This site on hydantoin utilization protein C, from Actinomycetes, poses a problem of mixed chemistry. Methionine, phenylalanine and valine side chains lie among histidines, basic residues and exposed backbone, so a binder has to cover greasy surface while paying for any polar groups it takes out of water.

Target sequence: MCLGIPGQVVRMLEGYGGQLALVDVAGEHRKVNIGMLPEETFARGDWVIIHMGFVVEKTDKAGAAAAMSGLKLMGTGIGIEDPP

Starting nanobody: EVQLVESGGGVVQPGGSLRLSCAASGFTFSEYHMYWYRQAAGIERELIASILTDGSELYVKSVKGRFTISRDNSENTMYLQMNSLRAEDTGLYYCAKNDQPDEVVQSASGSYEIYWGQGTLVTVSS

None of these binders was made or assayed, and both structures and binding effects are predictions. Numbering runs sequentially along each chain, without an antibody scheme.

Initially, the nanobody's CDR1 and CDR2 gathered around target H51, M52 and F54, its framework covered target M36, and CDR3 ran beside the target strand bearing K31. Each variant was built on the best design so far, the incumbent, and compared with it.

## Variant 1

H33R gave a predicted loss. In CDR1, histidine had rested against target M52 and hydrogen-bonded to its backbone. The longer, charged arginine may not fit there, but no reliable pose emerged to show this.

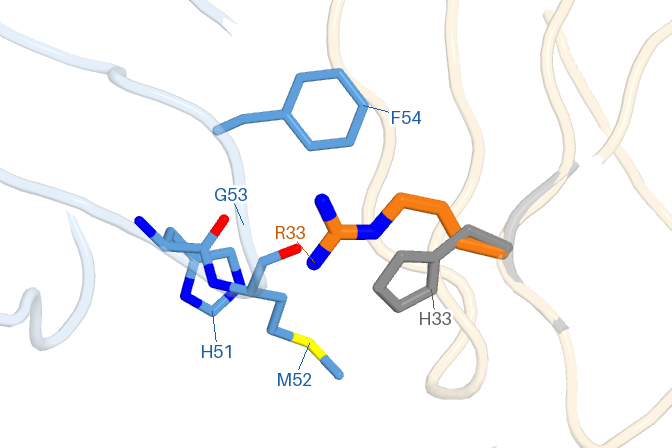
H33R overlaid on the earlier pose, with the old side chain gray, the new one orange and target H51, M52, G53 and F54 blue. Each close-up shows one of several predicted models, with close polar atoms joined by dashes; the text follows the consensus of the predictions, so the two can differ.

## Variant 2

Together, S50E, Y59F, V104D and S107D brought a predicted loss. The binder could not be placed with confidence. Acids beside target F54 (from binder position 50) and M52 (from 104) might be costly to bury, though no single change can be blamed.

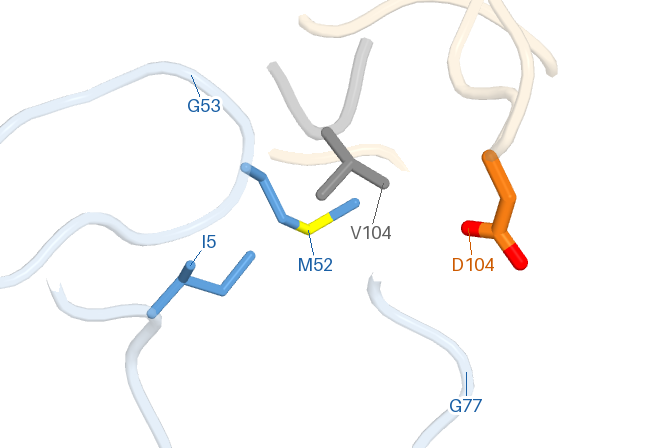
V104D overlaid on the earlier pose, near target I5, M52 and G53.

## Variant 3

Y35L, Q106E, Y112F and I114N produced a predicted gain, and all four were carried forward. Binder L35 still met target F54, and binder F112 kept target Y16 and L20 but lost the hydrogen bond to N33. The pose shifted, and binder positions 106 and 108 let go of the strand. These contacts do not explain the improvement.

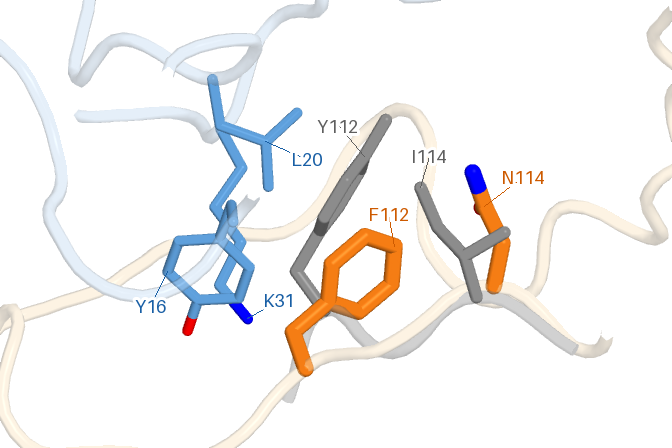
Y112F and I114N with target Y16, L20 and K31, the old binder overlaid on the new pose.

## Variant 4

V105W with F112Y became the incumbent on a predicted gain. Valine had touched target L22 and K31; in a shifted pose, the broader tryptophan lay against R30 and G53. The restored tyrosine hydroxyl recovered the bond to target N33, and the backbone of binder G110 bonded to target K31. Either change could have contributed.

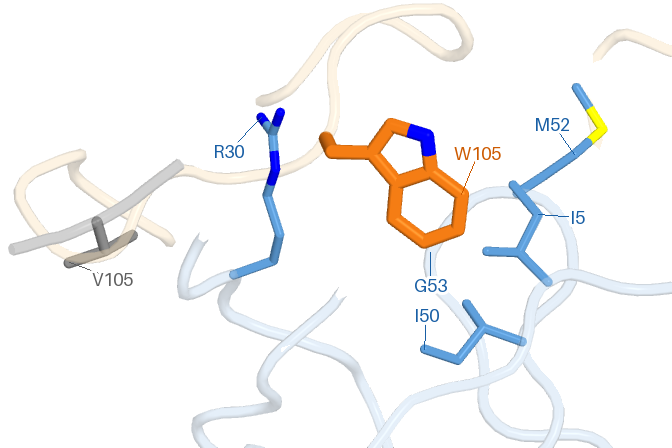
V105W near target R30, M52 and G53, the old binder overlaid on the new pose.

## Variant 5

A predicted gain followed E106F, which was kept. By now the glutamate lay against target K31 and paired with it backbone to backbone, and phenylalanine did the same. Binder A108 added a backbone bond to that lysine, so the ring may have helped seat the loop.

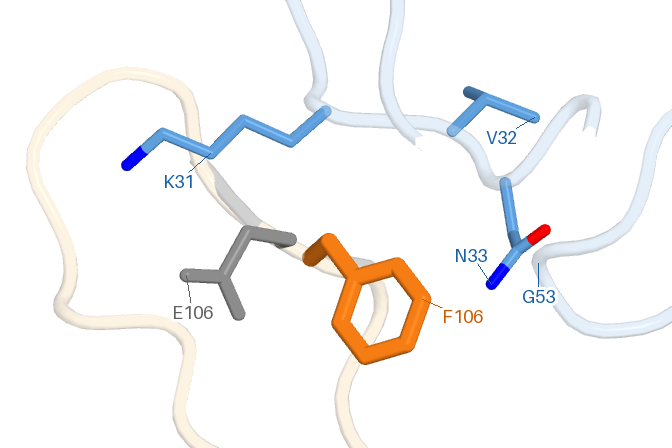
E106F beside target K31, V32, N33 and G53.

## Variant 6

Y112W led to a predicted loss. Tryptophan retained target Y16 but gave up L20 and the bond to N33. The larger ring apparently could not reproduce tyrosine's placement of an aromatic face and a polar tip.

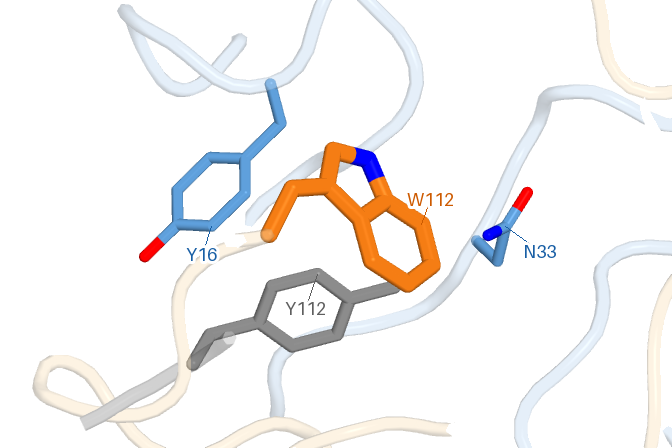
Y112W with target Y16 and N33, the old binder overlaid on the new pose.

## Variant 7

Pairing Y112D with N114K meant a predicted loss. The short aspartate kept none of tyrosine's contacts, while binder position 114 had no stable partner before or after. Binder F106 also lost its backbone pairing with target K31, and new contacts with target Q19, V25 and G53 seemingly did not compensate.

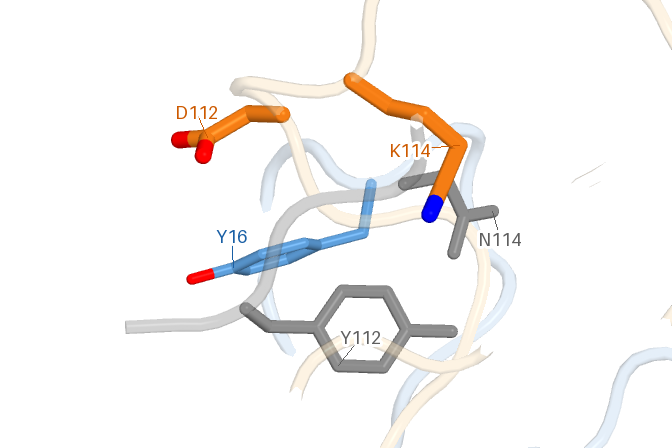
Y112D and N114K with target Y16, the old binder overlaid on the new pose.

## Variant 8

D102P and F106Q yielded a predicted gain, and both stayed. Glutamine preserved the backbone pairing with target K31 and leaned on G53. Binder W105 left target I5 and R30 for G53, adding a backbone bond to K31. Proline, like aspartate, only grazed target M52; it may have stiffened CDR3, but its effect was not isolated.

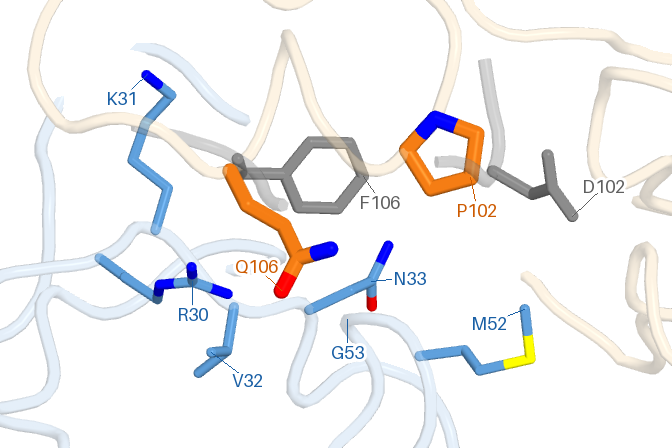
F106Q and D102P with target R30 to N33, M52 and G53.

## Variant 9

W105I with Q106F caused a large predicted loss. Isoleucine merely brushed target K31, forfeiting the backbone bond and the G53 contact, and binder S107 lost its bond to the same lysine. Phenylalanine spread over target R30, M52 and G53, but that packing appeared a poor substitute.

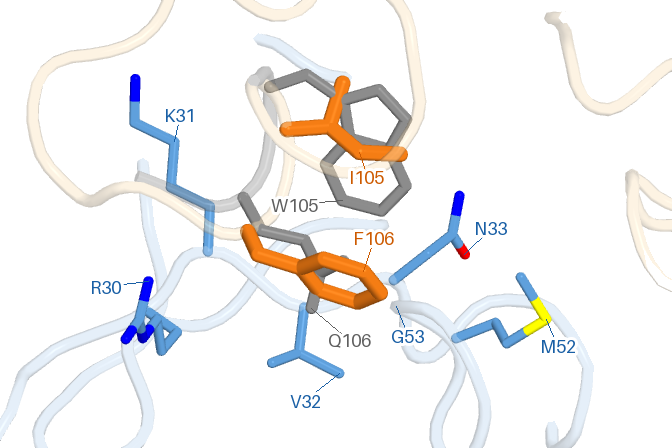
Q106F and W105I with target R30 to N33, M52 and G53.

## Variant 10

For D54S, S56M, W105R and S107N, the predicted loss was large. The first two original residues had hydrogen-bonded to target H51 and the other two to K31, so two polar anchors were at risk together. Without a dependable pose, the cause remained unresolved.

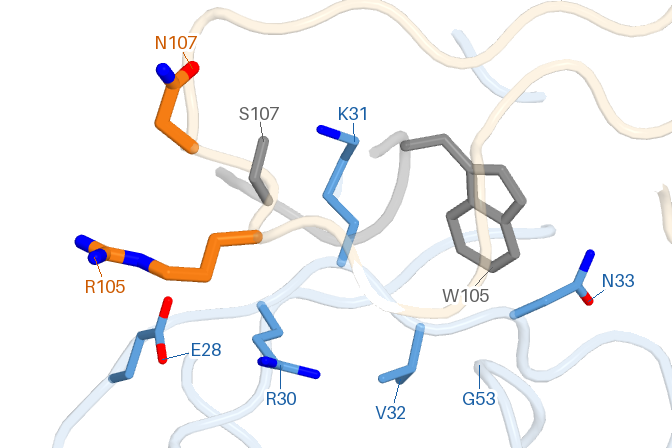
W105R and S107N overlaid on the earlier pose, near target R30, K31 and G53.

## Variant 11

D54S alone incurred a large predicted loss. Serine still touched target M52 but lacked aspartate's bond to H51. As the pose moved, binder S56 also released that histidine, and binder W105 and S107 lost their bonds to target K31. This CDR2 carboxylate probably helps position the whole binder.

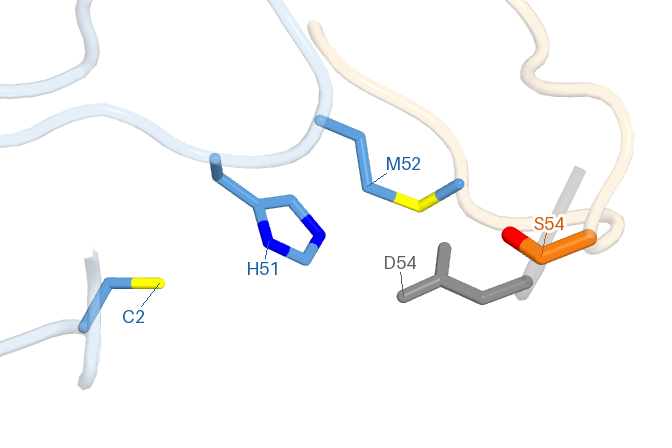
D54S beside target C2, H51 and M52.

## Variant 12

N114I earned a predicted gain and entered the incumbent. Neither residue made lasting contact with the target, so the interface offers no explanation. An effect on CDR3's own packing is possible.

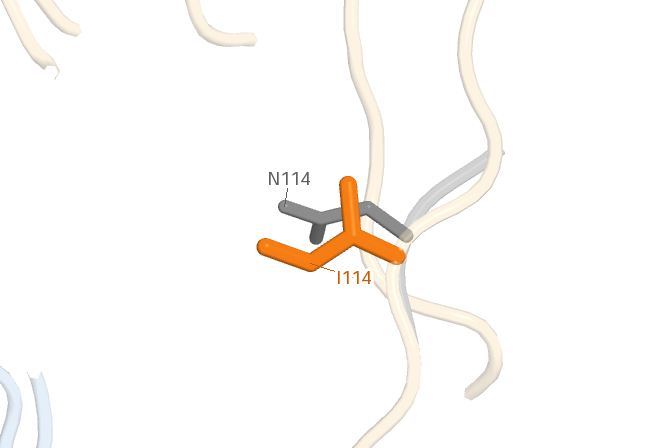
N114I, with no target residue near enough to draw.

## Variant 13

With H33M came a predicted loss. Methionine stayed against target F54 but surrendered both packing and a hydrogen bond at M52, while binder Q106 lost a bond to the backbone of target G53. Histidine likely suits this spot by combining a compact ring with hydrogen-bonding nitrogens.

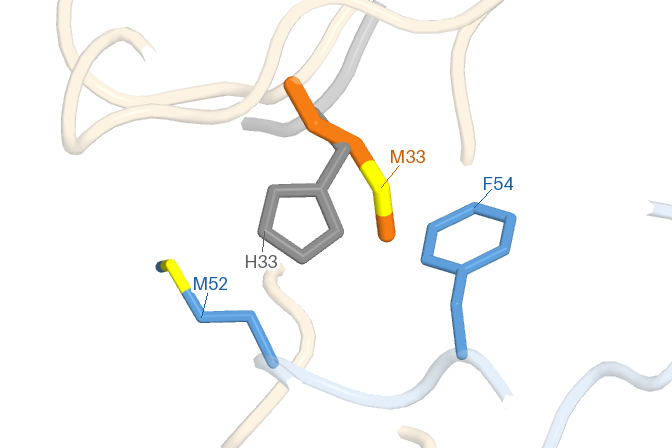
H33M beside target M52 and F54.

## Variant 14

S50W and G110E resulted in a large predicted loss. Serine had sat against target F54, and glycine's backbone had bonded to target K31. Enlarging either could cause crowding, though there was no trustworthy pose to check.

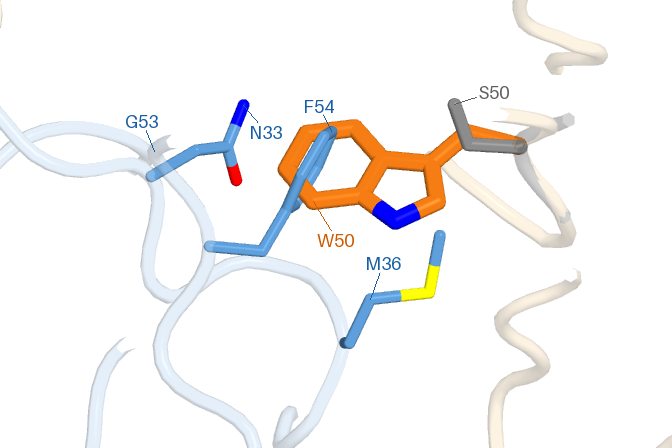
S50W overlaid on the earlier pose, among target N33, M36, G53 and F54.

## Variant 15

W105Y registered a predicted loss. Tyrosine held the backbone bond to target K31 but no longer covered G53. Glycine leaves the main chain exposed, and a broad indole plausibly lies across it better than a single ring.

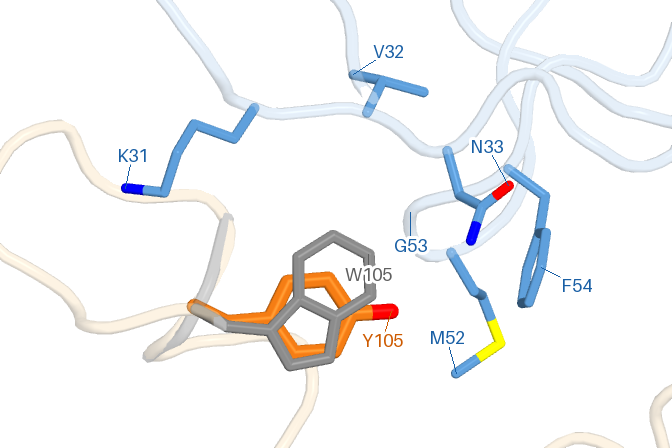
W105Y with target K31 to N33 and M52 to F54.

## Variant 16

A large predicted loss accompanied W105V and Q106I. Valine touched target R30 without bonding to K31, isoleucine kept its backbone pairing with that lysine, and both left target G53. Binder S56 and S107 also lost their hydrogen bonds. Adjacent beta-branched residues may have distorted the loop.

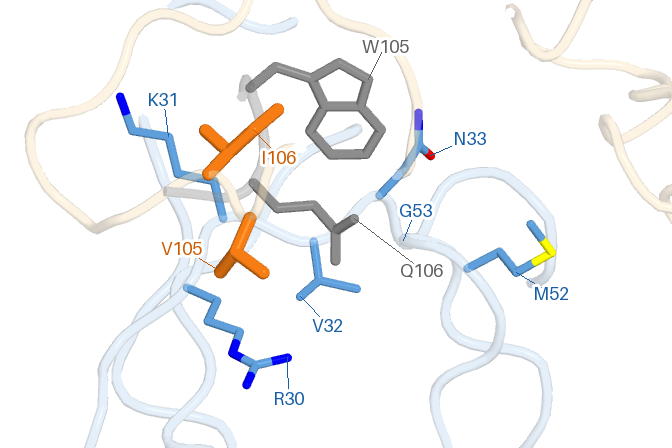
Q106I and W105V with target R30 to N33, M52 and G53.

## Variant 17

On its own, W105I gave a predicted loss. The hold on target K31 and G53 disappeared, leaving isoleucine without a stable partner. The setback was smaller than in variant 9, suggesting that Q106F added harm there, although the incumbents also differed at position 114.

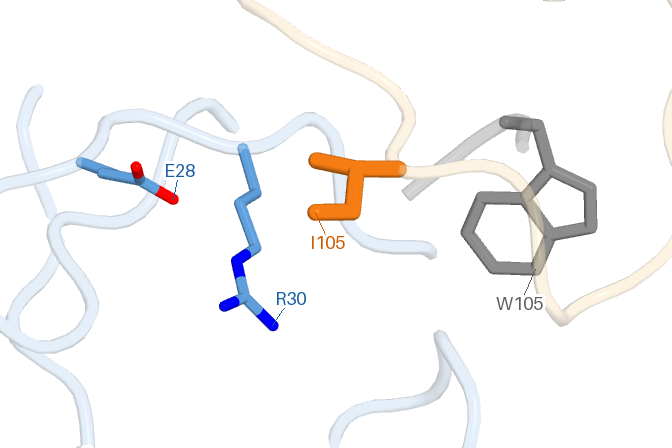
W105I with target E28 and R30, the old binder overlaid on the new pose.

## Variant 18

Y112F came out as a predicted loss. The ring remained on target Y16 and L20, but the bond to N33 went with the hydroxyl. Binder Y37 gained contacts with target Q19, apparently too little in return. Variant 3 may therefore have improved despite this same change.

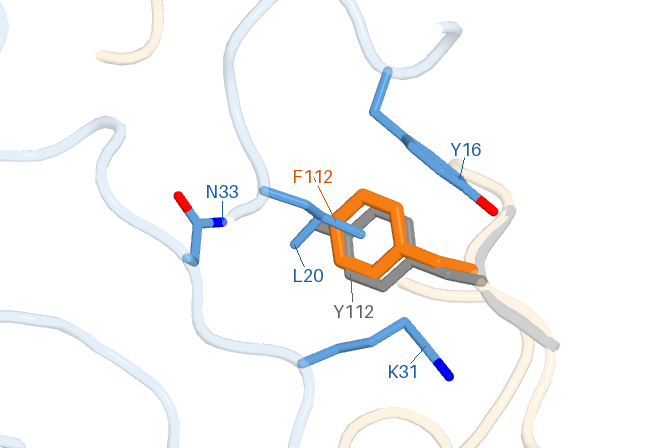
Y112F beside target Y16, L20, K31 and N33.

## Variant 19

T53M, D54H, S56N and W105E added up to a large predicted loss. Asparagine still bonded to target H51, but the new histidine did not, and methionine found no steady partner. Glutamate scarcely reached target K31 despite their opposite charges. Positions 54 and 105 are the likeliest causes, given their sensitivity to single changes.

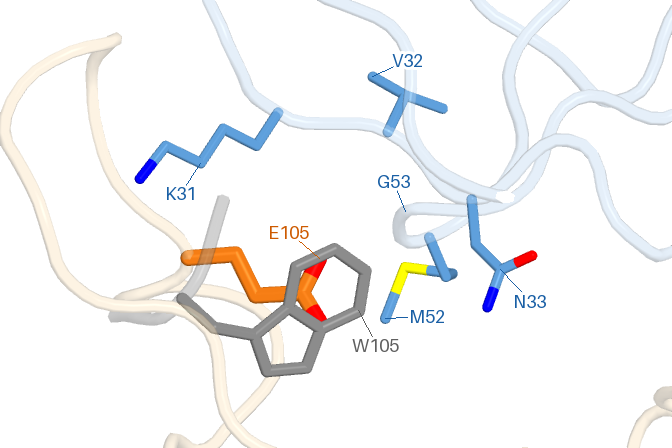
W105E with target K31 to N33, M52 and G53.

## What this target wants

The best design was variant 12, a large predicted gain over the start, from which it differed only by Y35L, D102P and V105W.

Final sequence: EVQLVESGGGVVQPGGSLRLSCAASGFTFSEYHMLWYRQAAGIERELIASILTDGSELYVKSVKGRFTISRDNSENTMYLQMNSLRAEDTGLYYCAKNDQPPEVWQSASGSYEIYWGQGTLVTVSS

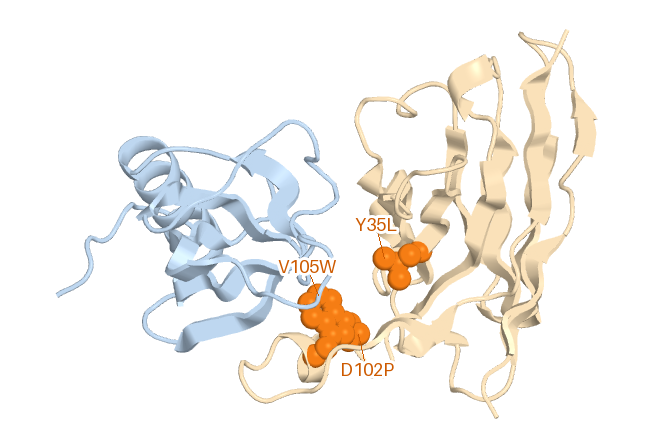
The final complex, target pale blue and binder pale orange, with side chains that differ from the start as orange spheres.

The predictions favor hydrophobic cover held in register by hydrogen bonds. Binder L35, L47, L52, L58 and V60 covered the patch formed by target M36, M52 and F54. Beside it, the models prefer histidine at binder position 33 for the backbone of target M52, and aspartate at 54, accompanied by S56, for target H51.

In CDR3, the backbone of residues 105 to 108 and 110 engaged target K31. The favored side chains are tryptophan at 105 and, in this loop context, glutamine at 106, both against target G53. Tyrosine at 112 supplies a ring for target Y16 and L20 and a hydroxyl for N33, while isoleucine is preferred to asparagine at binder position 114 without direct contact.

The predictions argue against replacing binder D54, shrinking W105, or giving up the hydrogen bonds of H33 and Y112. Bulk or charge at binder S50 and G110 also looks unfavorable, though those changes were only seen in combination.